# Reshaping a minibinder for carbonic anhydrase

The target was a carbonic anhydrase from the Parcubacteria group.

Target sequence: MSHVCSSLLMHCMDFRFGQAIKDFMSQKNLMNDADMVAMAGSAKNLVNPETRDFALKQIEISKTLHSTKTIHLMNHTDCGGYGGRQAFADEQAEYDKLTGDLKEARELITDQWPDLEVKLWLCKIGQADGQSTFAFETIE

Starting binder sequence: MDEALKQAIEQAKLWYDDPDLELDEDYPEIENGVRIYRIDSDNESLVVYIAPIKGNKYAFAILRS

Folding the sequences together gives this model.
């Protein structure tokens, strides 16, 4: 029997993030049920035609071979692919860019594969007691 | 083993909760500049895709086999 999975999770390649992604998958019951794509800048790579082919190919493979129905697309704050948080005038500017790219990327994916559900996430990276914190927000 | 592959394997072990994942072959299959490797344990069979992107950076994907 071919392996099947419900989902593909696309997220940013950031070393702070590896355990947070595992925790997220556990909370959403995606452990052993998701194909994983890590790209520096995540959704930025889909809105940029120069980088989008690799990401779209992984979605195609996952959908075709594993019957994936849901794409989880995640950006995070302080992302090196966006130049870090200091590349933005304030938190709102950063939030708007990160979520805007997520929404544009969703449109691109659903235009190509109308039967896929795309769920959007923003992970807010913060600090508490010298440790990184990770809070996940659904983006509509 | 190059850094991109090493990172992908370490993340796979973490995300699939499987420290026994090991590389099958040291040499990749190559398709349109994308390096394709297989890693396995008794419990999992995964395909690792590694793509160069602009600026000497890379992307990777870990898909179930």
């Amino acid at each position: 029997m071919s392996h099947v999975c419900s989902s593909l999770l696309m997220h940013c390649m950031d070393f702070r993030f590896g355990q947070a992604i595992k925790d997220f998958m556990s909370q959403k019951n995606l452990m052993n049920d998701a194909d994983m794509v890590a790209m520096a800048g995540s959704a930025k790579n889909l809105v940029n035609p120069e980088t989008r082919d690799f990401a779209l190919k992984q979605i195609e493979i996952s959908k075709t071979l594993h019957s994936t129905k849901t794409i989880h697309l995640m950006n995070h704050t302080d992302c090196g692919g966006y130049g870090g948080r200091q590349a933005f005038a304030d938190e709102q500017a950063e939030y708007d860019k990160l979520t805007g790219d997520l929404k544009e990327a969703r449109e691109l994916i659903t235009d190509q594969w109308p039967d896929l559900e795309v769920k959007l996430w923003l992970c807010k990276i913060g600090q508490a007691d010298g440790q990184s914190t990770f809070a996940f927000e659904t983006i509509e | 083993m190059d850094e991109a592959l090493k990172q992908a394997i370490e993340q796979a072990k973490l995300w699939y909760d499987d420290p026994d994942l090991e590389l099958d072959e040291d040499y990749p299959e190559i398709e349109n500049g994308v390096r394709i490797y297989r890693i396995d344990s008794d419990n999992e069979s995964l395909v690792v895709y590694i793509a160069p992107i602009k600026g000497n950076k890379y992307a990777f994907a870990i898909l179930r086999s």

Every structure here is a computational estimate, as is every gain, loss or lack of change in binding.

## The binder's fourth strand and first helix

The first design changed binder Phe60 to Ile and Ser65 to Asn. Phe60, on the fourth strand, lay against target Met13 and Ala38, while the backbone of Ser65 hydrogen-bonded to target His3. Predicted binding was weaker. The backbone bonds survived, but Ile60 no longer packed against target Ala38, and binder Tyr49 lost target Gln58 and Ile61. Looser packing may explain the loss.

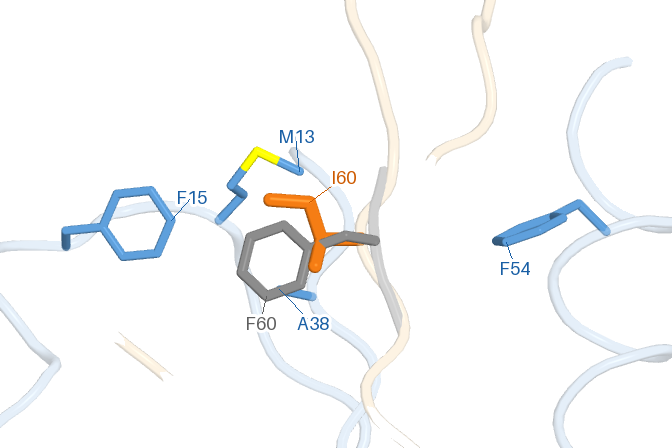
Phe60 to Ile, with the old side chain gray, the new one orange, and target Met13, Phe15, Ala38 and Phe54 blue. These views use one predicted model apiece and draw its polar contacts as dashes; the text follows the consensus of the predictions, so the two can differ.

Next came Trp15 to Tyr and Ile53 to Val. Trp15, on the first helix, sat among target His11, Ile21, Lys22, Met25 and Met36; Ile53 had no lasting contact. The result was a large predicted gain, and this became the parent sequence. Tyr15 kept the hydrophobic neighbors and traded a hydrogen bond to target Gly18 for one to His11. With Val53 still off the target, tyrosine seems the likelier contributor.

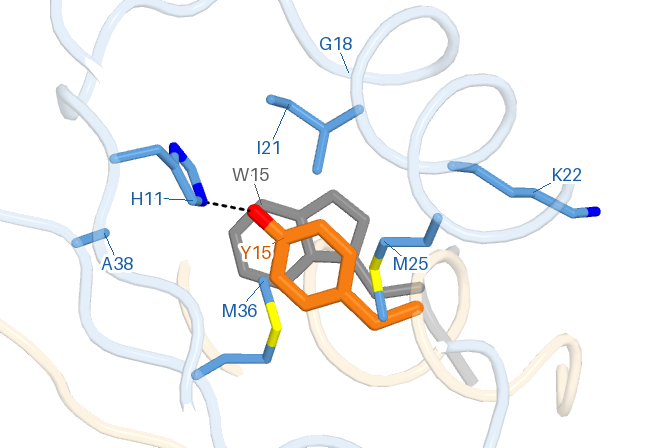
Trp15 to Tyr among target His11, Ile21, Met25 and Met36.

Lys54 to Tyr altered a loop residue with no regular partner, and Phe60 to Val revisited the contact with target Met13 and Ala38. Computed binding fell sharply. Tyr54 only grazed the target, and Val60 lost its packing against target Ala38, perhaps because valine is too short.

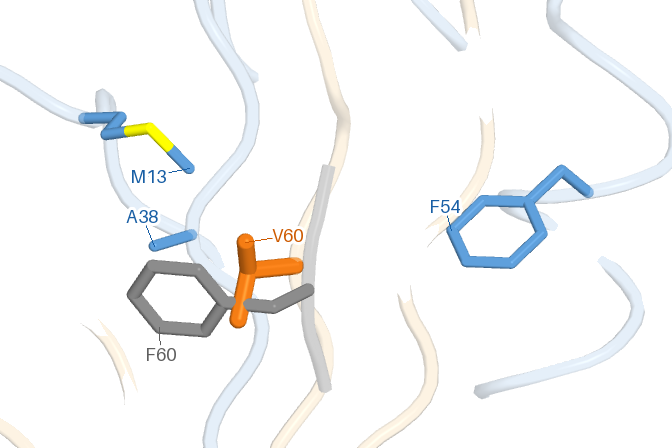
Phe60 to Val beside target Met13, Ala38 and Phe54.

In the helix, Leu14 to Glu replaced a contact with target Gly18 and Lys22, and Tyr15 to Leu replaced the ring bonded to target His11. The pair was predicted to destabilize the complex. The binder shifted, leaving Leu15 on target Met13 and Glu14 hardly engaged. Neither side chain seemed able to hold the helix in its former place.

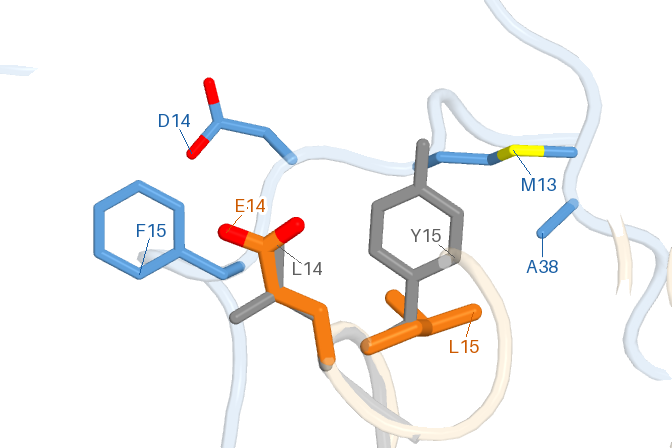
Tyr15 to Leu and Leu14 to Glu, overlaid near target Met13, Asp14, Phe15 and Ala38.

## Around target Asp35, Phe54 and Gln58

Gln7 to Tyr was paired with Leu63 to Arg. Gln7 had brushed target Met13, and Leu63 had rested on target Asp35 and Ile61. Computed binding went up, and both substitutions joined the parent sequence. Tyr7 covered target Met13 and Phe15, while Arg63 formed a salt bridge with target Asp35 and hydrogen bonds with Gln58 and Ser62. A long, positive side chain plausibly suits that polar patch, although either substitution could have helped.

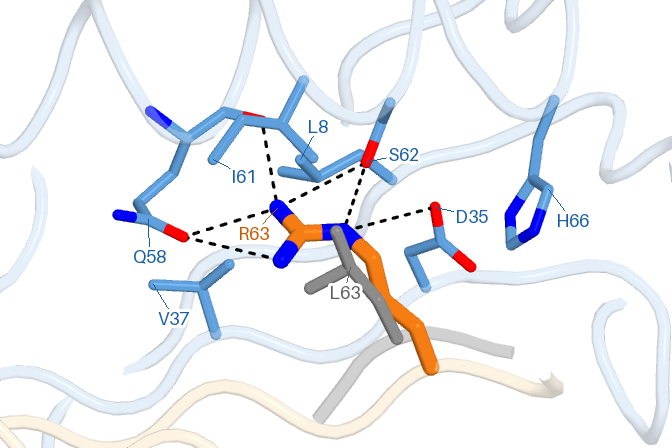
Leu63 to Arg near target Asp35, Gln58, Ile61, Ser62 and His66.

Ala59 to Ser and Ala61 to Val followed. Ala59 touched target Met39 and Phe54, and Ala61 sat lightly by target Met36, Val37 and Gln58. This gave a predicted loss. Val61 pressed closer to target Val37 and Gln58, but Ser59 lost target Phe54. Added polarity or bulk may fit poorly on this face of the strand.

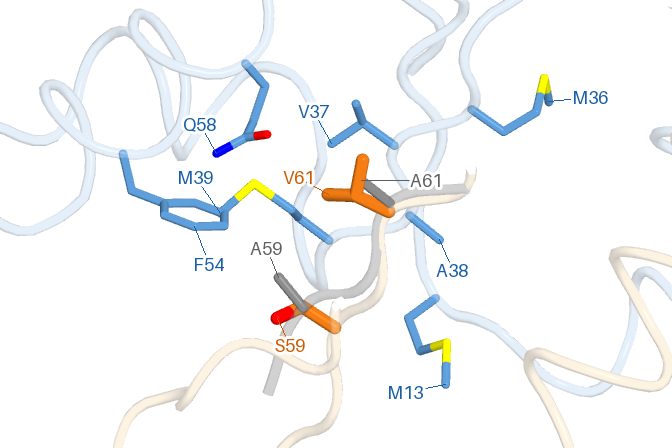
Ala59 to Ser and Ala61 to Val facing target Val37, Met39, Phe54 and Gln58.

Arg63 to Pro and Ser65 to Asn changed the partners of target Asp35 and His3, respectively. Predicted binding was much weaker. Both new residues made only glancing contact, and the arginine's salt bridge and hydrogen bonds disappeared. Proline cannot supply those interactions and generally fits strands poorly.

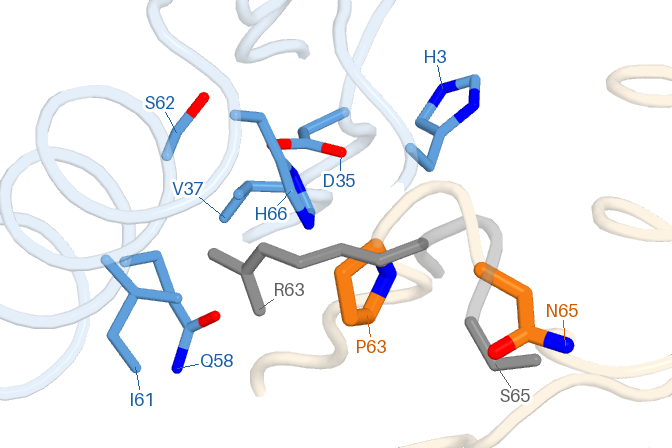
Arg63 to Pro and Ser65 to Asn with target His3, Asp35, Gln58 and His66.

Ala51 to Phe enlarged a residue touching target Phe54, while Arg63 to Asn shortened the one bonded to target Asp35, Gln58 and Ser62. A large predicted loss followed. Phe51 additionally reached target Met39, and Asn63 touched target Asp35 and His66 without the former bonds. Crowding by the ring, the missing bonds, or both could be responsible.

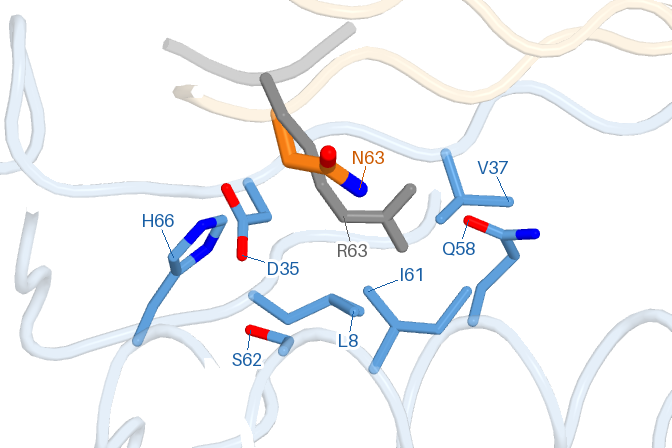
Arg63 to Asn beside target Asp35, Gln58, Ser62 and His66.

## The site around target His11

Another design combined Tyr15 to Arg with Lys54 to His. Tyr15 bonded to target His11 amid Ile21, Met25 and Met36, and Lys54 lay against target Glu50. Computed binding dropped steeply. His54 kept its contact, but Arg15 retained only target Met25, and binder Asp17 lost its salt bridge to target Lys22. A charge probably sits badly in this largely hydrophobic site.

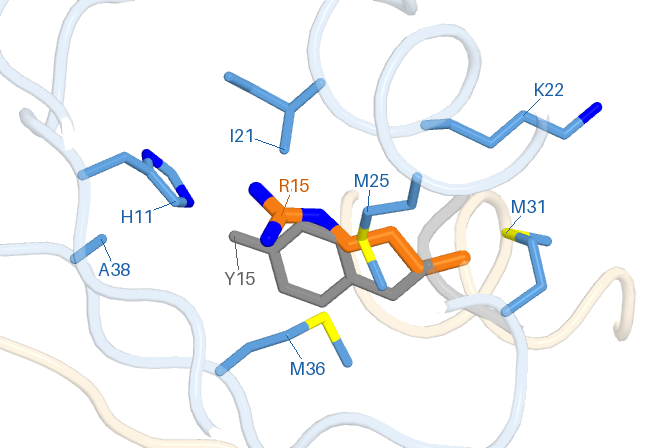
Tyr15 to Arg among target His11, Ile21, Lys22, Met25 and Met36.

Tyr15 to Trp and Arg63 to Ala replaced the residues bonded to target His11 and Asp35. Together they were predicted to destabilize the complex greatly. The binder moved, placing Trp15 against target His11 and Met13 and leaving Ala63 with little contact. Disturbing both sites at once may have let it slip.

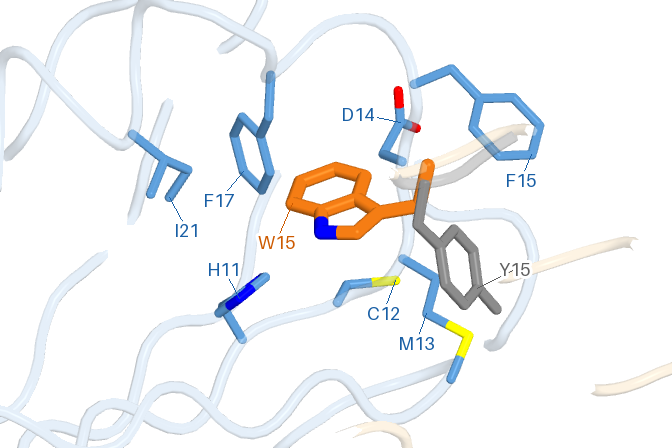
Tyr15 to Trp, overlaid near target His11, Met13, Phe15 and Ile21.

## The binder's third strand and C-terminal end

Val53, by now touching target Met39 and Thr51, was changed to Phe, alongside Arg63 to Asn at the salt bridge with target Asp35. Predicted binding was about the same. Asn63 again lacked the arginine's bonds, but Phe53 added target Asn45, and binder Val34 and Tyr49 met target Phe54. Extra packing may have offset the missing bonds.

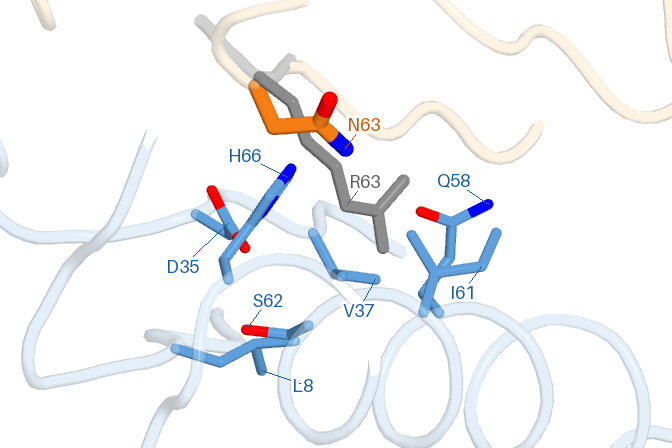
Arg63 to Asn near target Asp35, Gln58, Ile61 and His66.

Glu44 to Arg changed a residue skimming target Asn32, and Ser65 to Tyr changed one whose backbone bonded to target His3. Computed binding held roughly steady, and the parent sequence was retained. Tyr65 kept the backbone bond. Arg44 gained a hydrogen bond to target Asn32 as binder Arg64 lost one, possibly an even trade.

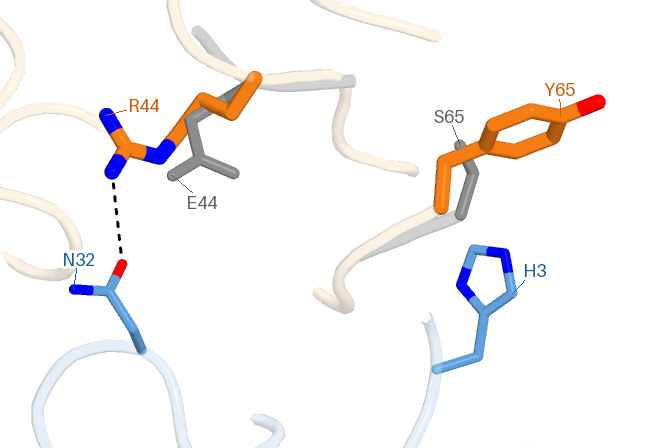
Ser65 to Tyr and Glu44 to Arg with target His3 and Asn32.

Phe60 to Ile, over target Met13 and Ala38, was then combined with Arg63 to Lys, at target Asp35, Gln58 and Ser62. Predicted binding was stronger, making this the parent sequence. Ile60 kept both packing partners this time. Lys63 preserved the hydrogen bonds to target Gln58 and Ser62 without the salt bridge, suggesting that the bridge was dispensable. New contacts elsewhere, including binder Tyr49 with target Phe54, may have contributed.

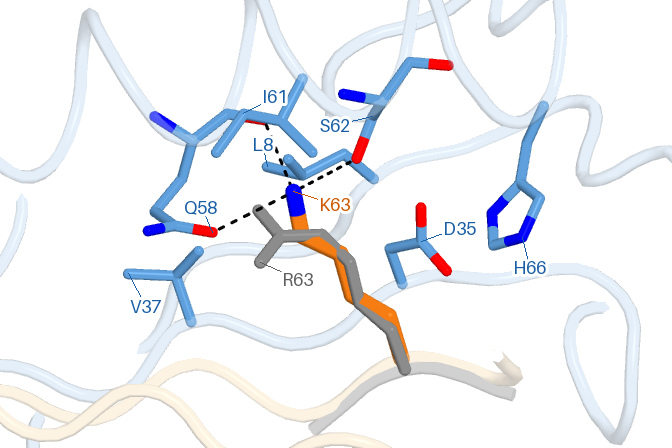
Arg63 to Lys beside target Asp35, Gln58, Ile61 and Ser62.

Ala61 to Gln came with Arg64 to Glu. Ala61 lay against target Phe54 and Gln58, and Arg64 touched target His3 and bonded to Asn32. The predicted loss was large. The binder could not be placed reliably, so its contacts offer no explanation; crowding and charge reversal are both possibilities.

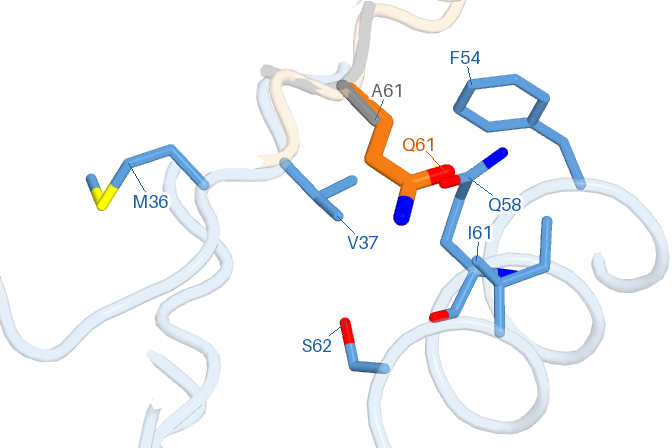
Ala61 to Gln, superimposed on the parent complex near target Val37, Phe54 and Gln58.

## From target Lys22 to Met39 and Thr51

Tyr15 to Phe removed the hydroxyl from the ring bonded to target His11, and Val53 to Glu put a charge where valine had touched target Thr51. Computed binding went down. Phe15 kept the hydrophobic neighbors but lost target His11, while Glu53 found no stable partner. This fits a useful role for the hydroxyl without isolating it.

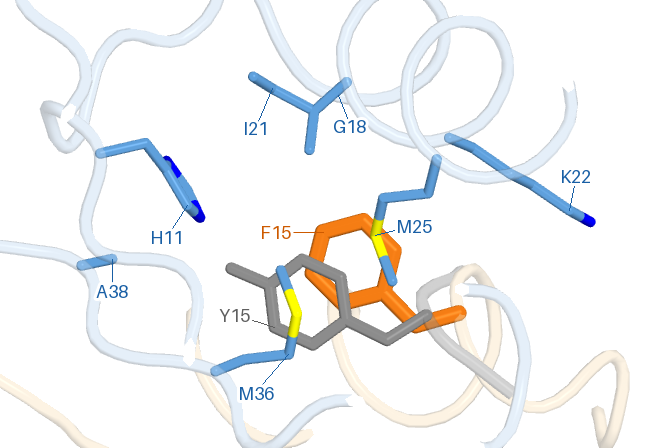
Tyr15 to Phe among target His11, Ile21, Lys22, Met25 and Met36.

Ala59 to Ile, facing target Met39 and Phe54, accompanied Arg64 to His, at a residue bonded to target Asn32 and His66. Predicted binding was far weaker. Ile59 added target Thr51, but His64 retained only target His3, and the binder's helix shed contacts. The lost bonds or the extra bulk could account for this.

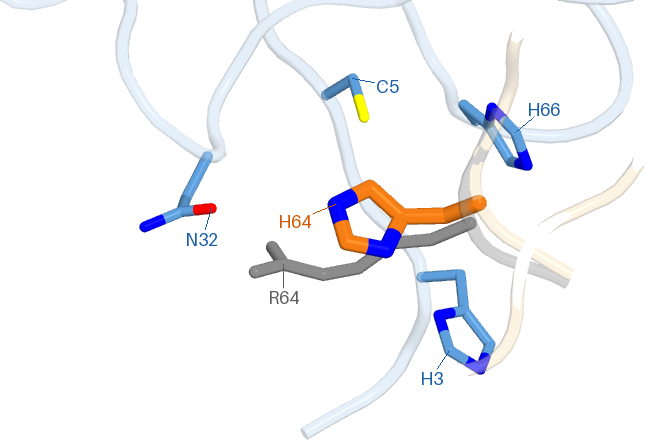
Arg64 to His near target His3, Cys5, Asn32 and His66.

Ala59 to Met again changed the residue against target Met39 and Phe54, with Ile62 to Leu at a backbone bond to target Met36. The design showed a large predicted loss. That bond persisted and Met59 reached target Thr51, yet binder Tyr15, Asp17 and Tyr58 each lost some packing. A larger residue at 59 may wedge the surfaces apart.

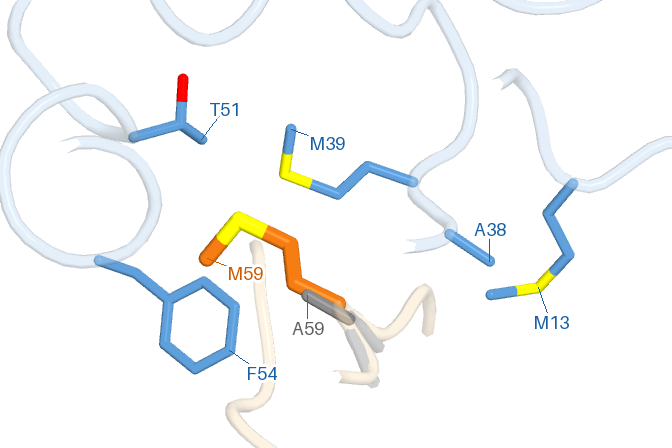
Ala59 to Met facing target Met39, Thr51 and Phe54.

Tyr7 to Leu and Leu14 to Asp altered the helix, where Tyr7 touched target Met13 and Leu14 covered target Gly18, Gln19 and Lys22. Computed binding went down substantially. Leu7 still met target Met13, but Asp14 scarcely reached the target. The nearby positive charge of target Lys22 apparently could not make up for lost nonpolar packing.

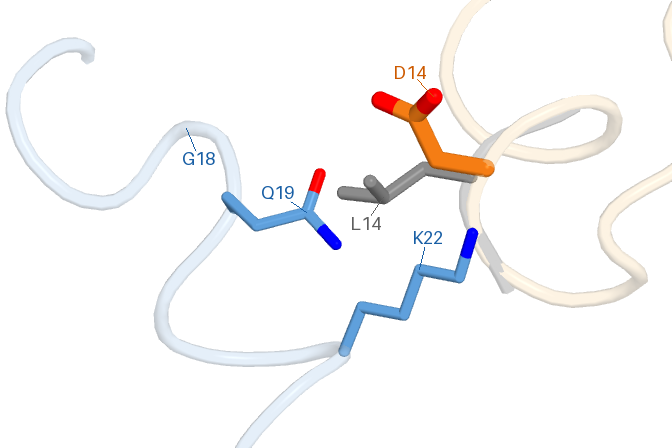
Leu14 to Asp beside target Gly18, Gln19 and Lys22.

Asp17 to Phe replaced the salt-bridge partner of target Lys22, and Lys57 to Arg changed a residue just reaching target Ala40. They were predicted to destabilize the complex markedly. Arg57 settled against target Ala40, but Phe17 made no lasting contact, so the lost charge pair is a plausible cause.

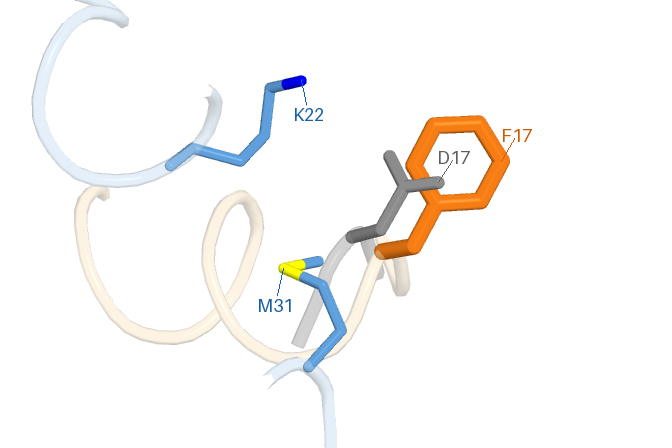
Asp17 to Phe near target Lys22 and Met31.

## The interface as a whole

The best design carried Gln7 to Tyr, Trp15 to Tyr, Ile53 to Val, Phe60 to Ile and Leu63 to Lys, and its predicted binding was much stronger than that of the starting binder.

Final binder sequence: MDEALKYAIEQAKLYYDDPDLELDEDYPEIENGVRIYRIDSDNESLVVYIAPVKGNKYAIAIKRS

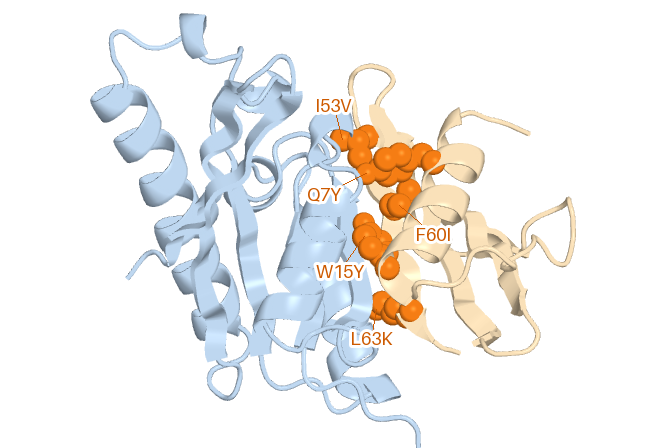
The final complex, with the target pale blue, the binder pale orange and the changed side chains as orange spheres.

The predictions favor a strand whose backbone pairs with target Ala38 and Met36 through binder positions 60 and 62, with small alanines at 59 and 61 facing target Phe54. They favor a long hydrogen-bond donor at 63, lysine or arginine, reaching target Gln58 and Ser62, and arginine at 64 beside target Asn32.

In and just after the binder's helix, they favor Tyr7 on target Met13, nonpolar Leu14 against target Gly18 and Lys22, and acidic Asp17 paired with that lysine. Tyr15 offers a ring for target Ile21, Met25 and Met36 together with a hydrogen bond to His11.

Because substitutions came in pairs, these individual preferences remain inferences. With that caution, the predictions argue against charge at binder positions 14 and 15, added bulk at 59 and 61, proline or alanine at 63, and replacing Asp17 or Arg64.